Interviewer: The target is a LytTR family two-component transcriptional regulator from Fibrisoma limi.

Target sequence: MDASDNRITSSAFFTVFSDYKQVRIYFDDVLYIEGLKDYAKIFIVSSQYPIVTRSNLKTLFARLPVGQFCRVHQSFIVAIKRITAHQKARLFIGTQEIPVGGRFAKEFERVMNNSY

Starting nanobody, numbered sequentially along the chain: QVQLQESGGGSVQAGGSLTLSCAASGYDEEINAMGWFRQAPGKENEGVAAIYIGDGATTYADSVKGRFTISRDNAKDTVYLRMNSLKPEDTAIYYCASGAWNYGTRTFRVYWGQGTQVTVSS

Co-folded model of the target and the binder:
């Protein structure tokens, strides 16, 4: 997996509209993203509260850097560097359990076994 | 591969404290994160606390926030879970886990300890 870039830079972020304003989100701060109907919750290391934005996971995933994030379920995108463990059809981001959906399992296994 | 050695479990009265430790050793691996997971009888593993090696970030399950603290000893590749204000519902087998990248194969692997019992009585 592409874990070679541990640096946080100001150029390594994206912005979303949340709570009537634009919010900067650094890729290294992202834990995972949960999709709920017409919006997404973006969970970050630096806050106990997610950033909520009107968008779907397909649109958000297209904006994320290749090799740093994985769509693992119809309702979840995870930051690969934030995976702490995985077992069976589930993984953990920190302490949070995230399901790995059946149609996403092959890509997840590829990401976990990627040698470049 | 990474090997994990847990210690510090035992029995304690509600309101008491325990400190668990997990020593990691291994070769050809880049440890990404270390964490504590627990399994109560008849339940699945749940995450308790985790620490990321690269940036030192910590996460906690909501049920243990303010009571448990995960920390790392820089010199020994050891993580600790200090558990204060223990409750009967904290009774479980506690497992240390480590996610690591193998340098040669670039494969992510998860290593689990054997577990240590924590029993909290009323």
């Amino acid at each position: 997996m592409d874990a070679s870039d541990n640096r946080i830079t100001s150029s390594a972020f994206f912005t979303v509209f949340s709570d009537y304003k634009q919010v900067r989100i650094y890729f290294d701060d992202v834990l995972y993203i949960e999709g709920l109907k017409d919006y997404a919750k973006i969970f970050i290391v630096s806050s106990q509260y997610p950033i909520v934005t009107r968008s779907n996971l397909k649109t958000l995933f297209a904006r994320l850097p290749v090799g740093q994030f994985c769509r693992v379920h119809q309702s979840f995108i995870v930051a690969i560097k934030r995976i702490t463990a995985h077992q069976k059809a589930r993984l953990f981001i920190g302490t949070q359990e995230i399901p790995v959906g059946g149609r996403f399992a092959k890509e997840f296994e590829r990401v976990m076994n990627n040698s470049y | 591969q990474v090997q994990l050695q847990e210690s510090g479990g035992g029995s304690v009265q509600a309101g008491g404290s325990l400190t668990l430790s997990c020593a990691a050793s291994g070769y050809d691996e880049e440890i990404n994160a270390m964490g504590w997971f627990r399994q109560a009888p008849g339940k699945e593993n749940e995450g308790v606390a985790a620490i990321y090696i690269g940036d030192g970030a910590t996460t906690y399950a909501d049920s243990v926030k303010g009571r448990f603290t995960i920390s790392r000893d820089n010199a020994k590749d050891t993580v600790y879970l200090r558990m204060n204000s223990l409750k009967p519902e904290d009774t479980a087998i506690y497992y240390c886990a480590s996610g690591a990248w193998n340098y040669g194969t670039r494969t992510f692997r998860v290593y689990w300890g054997q577990g240590t019992q924590v029993t909290v009585s009323s």

Designer: All structures and binding effects here come from prediction, with none measured in a laboratory.

Interviewer: The binder's Val110, in CDR3, rests against the target's Ala85 and His86. Rate V110T: helps, hurts, or neutral?

Designer: It is predicted to help, and becomes the reference. Thr110 keeps the Ala85 contact and hydrogen bonds to the backbone of His86. Threonine has nearly valine's shape, so it probably fills the same space while satisfying a polar group on the target's strand.

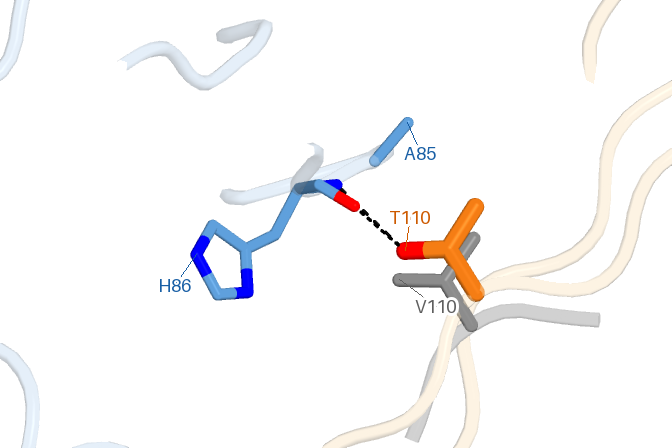
V110T beside the target's Ala85 and His86, with the old side chain gray, the new one orange and target residues blue. Here and below, any dashes link polar atoms that lie close in one sampled model; a bond that most other predictions lack is treated as absent in the text.

Interviewer: Tyr52 in CDR2 lies against the target's Arg82 and Thr84 and hydrogen bonds to the backbones of Arg82 and Gly94. Good or bad for binding: Y52L?

Designer: Neither, by prediction, so the reference stands. Leucine gives up those bonds and meets the target's Val45. Fresh nonpolar contact may offset the loss.

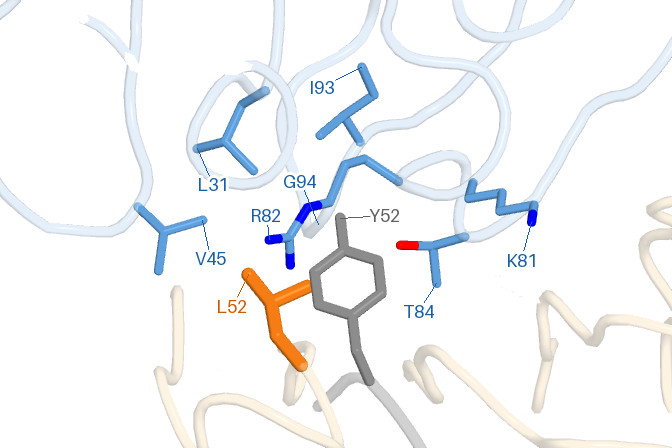
Y52L with the target's Val45, Arg82, Thr84 and Gly94.

Interviewer: Ala50, also in CDR2, touches the target's Gly94. Before I put A50L on the order sheet, does it hurt binding?

Designer: Yes, predicted binding suffers, so alanine stays. Leucine reaches the target's Thr84 and Thr95 as well, but the binder's Trp112 leaves the target's Ala85. The extra bulk may shift how the whole binder sits.

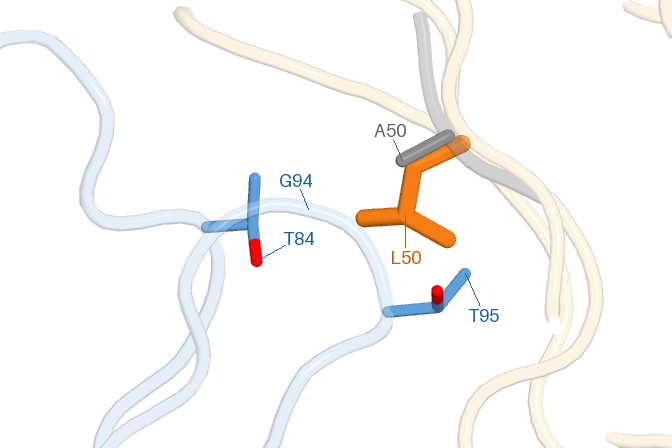
A50L with the target's Thr84, Gly94 and Thr95.

Interviewer: Asp55 in CDR2 forms a salt bridge with the target's Arg82. Is D55Q a gain or a loss?

Designer: Seemingly a wash in the model, and it isn't kept. Uncharged glutamine loses the bridge and settles against the target's Val45. Surface charge pairs compete with water, which could make this one dispensable.

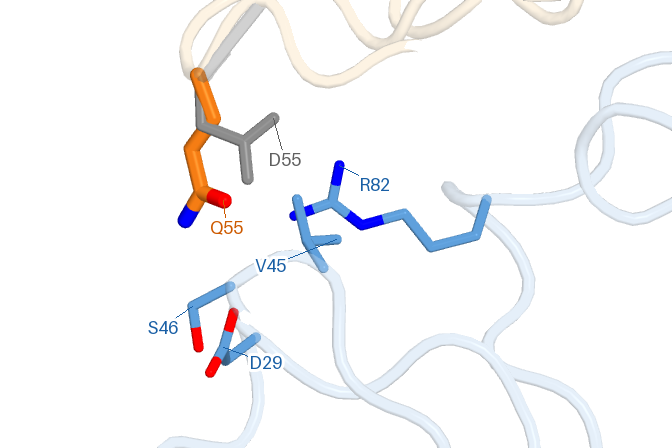
D55Q, with the old binder laid onto the new pose, near the target's Val45 and Arg82.

Interviewer: Thr110 touches the target's Ala85 and bonds to the His86 backbone. Would you expect T110A to loosen the hold?

Designer: Yes, the predicted hold loosens greatly, so threonine stays. Alanine still touches Ala85 but cannot make that bond, and the binder's Phe108 loses its backbone bond to the target's Met112. Both the hydroxyl and the branched shape probably help seat CDR3.

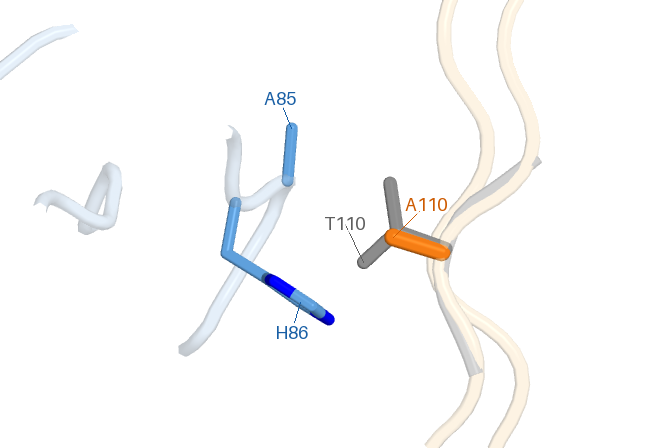
T110A, with the old binder laid onto the new pose, beside the target's Ala85 and His86.

Interviewer: Asn32 in CDR1 bonds to the target's backbone at Lys81 and Ile83, and Thr110 at His86. Does binding get worse or better with N32R+T110G?

Designer: Much worse, the model says, and both are dropped. Arg32 only grazes Lys81, while Gly110 leaves the strand and brushes the target's Ser115 and Tyr116. Given the alanine result, losing threonine could suffice, but arginine's share is unknown.

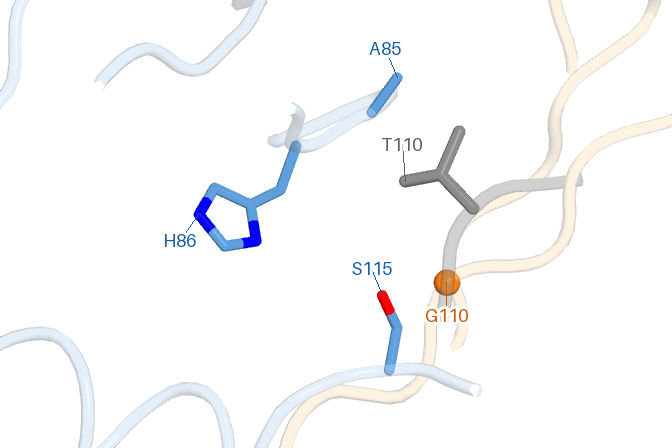
T110G with the target's Ala85, His86 and Ser115.

Interviewer: Phe108 in CDR3 contacts the target's Ile83, His86 and Met112, with a backbone bond to Met112. Rate F108L: helps, hurts, or neutral?

Designer: It helps in the prediction, giving a new reference. Leucine stays against Ile83 and Met112, and its backbone bond moves to the target's Val111. A smaller, flexible hydrophobic group may fit this patch better than a ring. The gain comes even though the binder's Asn32 loses both backbone bonds.

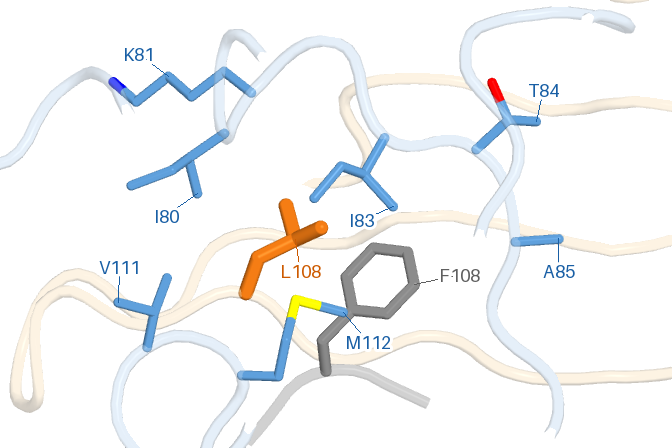
F108L among the target's Ile80, Ile83, Val111 and Met112.

Interviewer: Trp101 in CDR3 lies against the target's Ile80 and Lys81. Good or bad for binding: W101I?

Designer: Bad, as modelled, so tryptophan stays. Isoleucine reaches only Ile80, and the binder's Thr107 and Leu108 lose their contacts with the target's Val111. The broad ring may brace the loop against these helices.

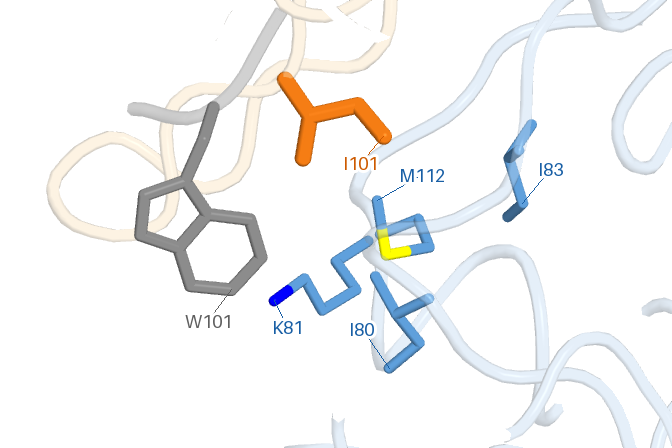
W101I with the target's Ile80 and Lys81.

Interviewer: In CDR3, Ser98 just brushes the target's Thr84, and Thr105 has no lasting contact. Before I order S98N+T105G, does it hurt binding?

Designer: Yes, predicted binding falls, and neither is kept. Neither new residue engages the target steadily, yet the binder's Thr107 and Leu108 again let go of the target's Val111. Altered loop shape or flexibility might be responsible, though I can't say which change matters.

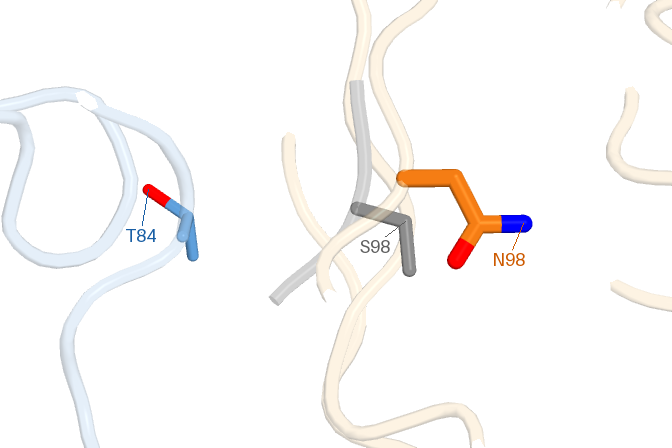
S98N near the target's Thr84.

Interviewer: Gly99 in CDR3 makes a backbone-to-backbone hydrogen bond with the target's Thr84. Is G99L a gain or a loss?

Designer: Seemingly neither in the prediction, so the reference holds. Leucine trades that bond for contact with the target's Ile83 and Thr84. There appears to be room for a side chain, but nonpolar bulk alone brings no net benefit.

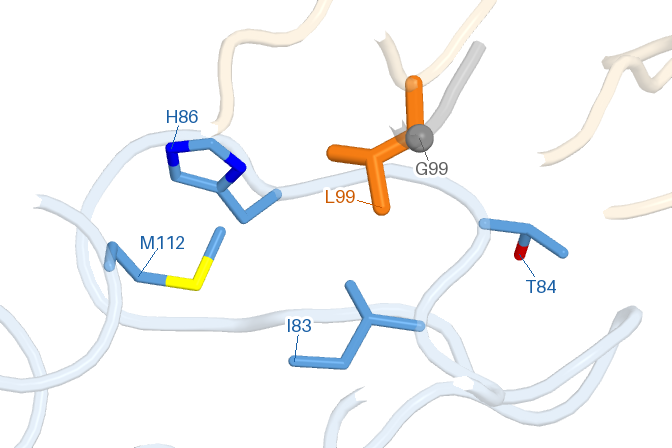
G99L with the target's Ile83 and Thr84.

Interviewer: Asn32 now only skims the target's Lys81, and Thr59 in CDR2 bonds to the backbone of the target's Thr95. Would you expect N32G+T59S to loosen the hold?

Designer: No, the predicted hold is about the same, and the pair isn't adopted. Gly32 makes no steady contact, while serine preserves the Thr95 bond. Presumably Asn32 contributes little here, and the hydroxyl is what counts at 59.

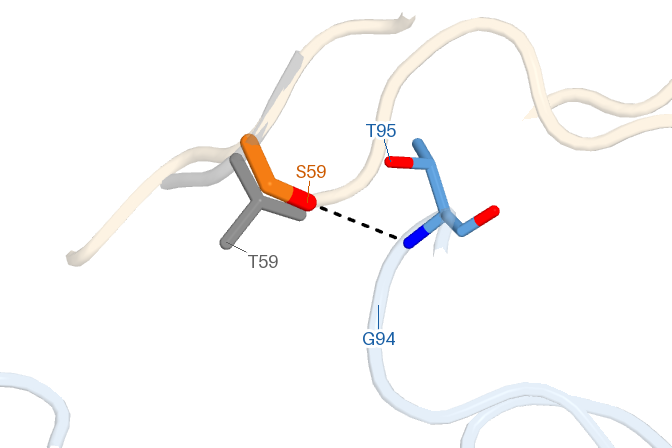
T59S beside the target's Gly94 and Thr95.

Interviewer: Ala33 in CDR1 sits against the target's Thr84, to which Gly99 also bonds. Does binding get worse or better with A33L+G99L?

Designer: Far worse by prediction, so it is discarded. The model finds no reliable way to dock the binder. Since G99L alone is tolerated, I suspect Leu33, either by itself or through the two leucines crowding Thr84.

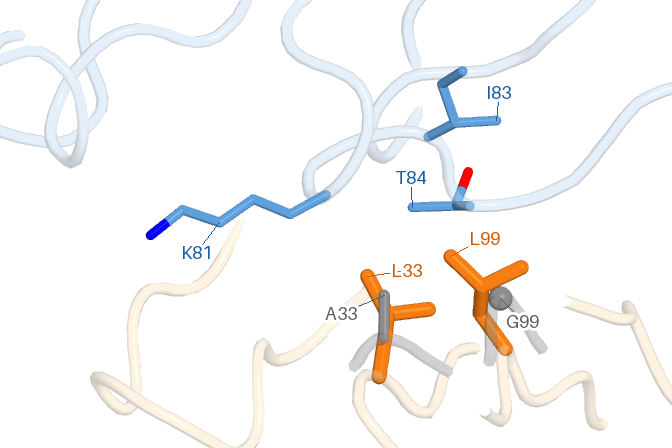
A33L+G99L with the target's Lys81, Ile83 and Thr84.

Interviewer: In this reference, Tyr52 touches the target's Leu31 and Arg82 and still bonds to the Arg82 and Gly94 backbones. Rate Y52L here: helps, hurts, or neutral?

Designer: Neutral again in the model, and tyrosine stays. Leucine makes only glancing contact with the target's Leu31, Val45 and Arg82. The contacts don't explain why that costs so little, but both variants suggest the tyrosine's bonds are optional.

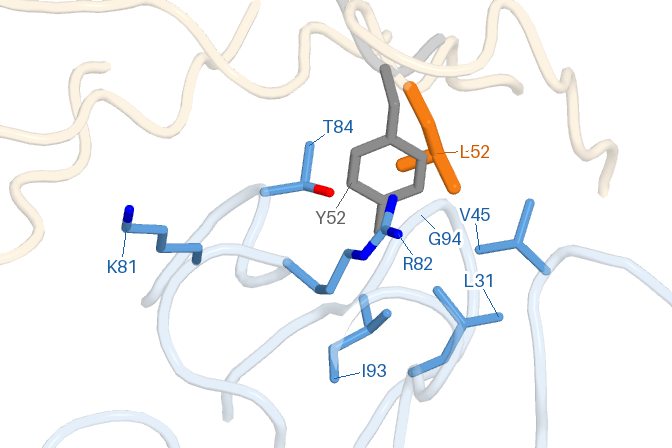
Y52L with the target's Leu31, Val45, Arg82 and Gly94.

Interviewer: Ala50 touches the target's Gly94, and Thr107 in CDR3 touches the target's Val111 and Asn113. Good or bad for binding: A50T+T107M?

Designer: Very bad, as predicted, and both are dropped. No trustworthy bound arrangement emerges, so there are no new contacts to read. Crowding at 50 would agree with the A50L result, but the longer methionine could also be responsible.

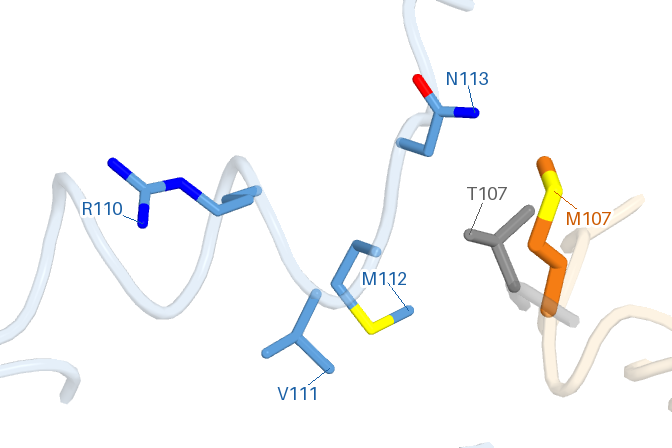
T107M with the target's Arg110, Val111, Met112 and Asn113.

Interviewer: Gly99 has its backbone bond to the target's Thr84, and Tyr103 in CDR3 lightly touches the target's Lys81. Before I order G99T+Y103E, does it hurt binding?

Designer: No, it is predicted to help, and becomes the reference. Thr99 nestles against the target's Ile83 and Thr84 and hydrogen bonds to the Ile83 backbone, which leucine didn't do. The binder's Asn32 also regains its Lys81 bond. Glu103 has no steady contact, though its charge might suit the nearby lysine. Threonine's fit is a plausible explanation, but neither change appears alone.

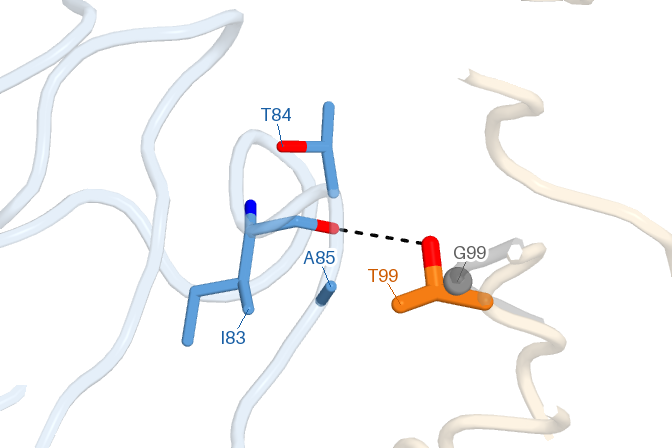
G99T with the target's Ile83, Thr84 and Ala85.

Interviewer: Ala97 in CDR3 grazes the target's Thr84 and Ala85. Leu108 contacts the target's Ile80, Ile83 and Met112, with a backbone bond to Val111. Is A97I+L108N a gain or a loss?

Designer: Seemingly a loss in the model, so the reference stands. Asn108 bonds to the Ile80 and Ile83 backbones but gives up the hydrophobic packing. Ile97 presses on Thr84, while the binder's Ala33, Phe37 and Ala50 all lose touch with it. Lost packing or crowding could each explain the result.

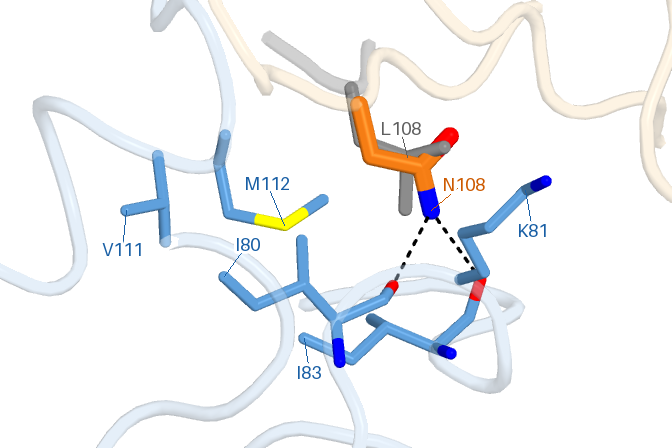
L108N among the target's Ile80, Ile83, Val111 and Met112.

Interviewer: Which design comes out best overall?

Designer: The one carrying V110T+F108L+G99T+Y103E, all in CDR3. Its predicted binding is far better than the starting design's, and its interface is modelled with confidence.

Final sequence: QVQLQESGGGSVQAGGSLTLSCAASGYDEEINAMGWFRQAPGKENEGVAAIYIGDGATTYADSVKGRFTISRDNAKDTVYLRMNSLKPEDTAIYYCASTAWNEGTRTLRTYWGQGTQVTVSS

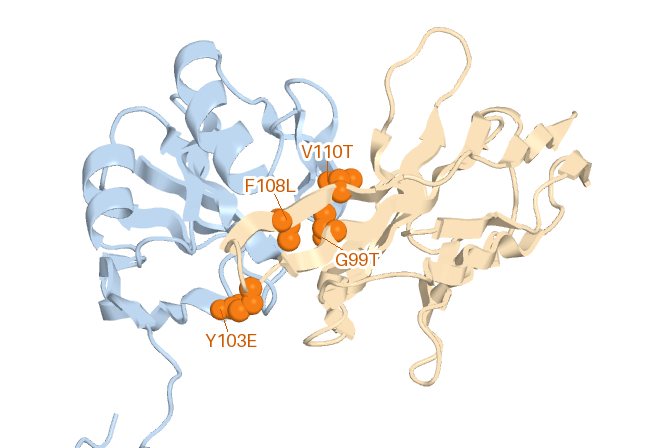
The whole final complex, with the target pale blue, the binder pale orange and side chains that differ from the start as orange spheres.

Interviewer: What does this target want from a binder?

Designer: The predictions favor a CDR3 that follows the target's backbone from Ile83 to His86 with small polar side chains. Threonine at binder position 110 is the clearest case, beating both valine and alanine. Threonine at 99 fits the same pattern, although its gain comes paired with Glu103.

For the target's Ile80, Ile83 and Met112, they favor a medium hydrophobic residue at binder position 108, with leucine ahead of phenylalanine. At 101, tryptophan's broad ring against the target's Lys81 does better than isoleucine.

The framework contributes too: the binder's Phe37 and Trp112 cover the target's Ala85, and its Glu44 pairs with the target's Arg90, though no variant changes them. Binder positions 52 and 55 are forgiving, and serine appears able to stand in at 59.

The predictions argue against shrinking binder residue 110 and against crowding the target's Thr84 and Gly94. Keep binder position 50 small, and probably 33 and 97, and be wary of a polar residue at 108, although those last three cautions rest on paired changes. Extra contacts or hydrogen bonds can come with weaker predicted binding, so check what each change displaces.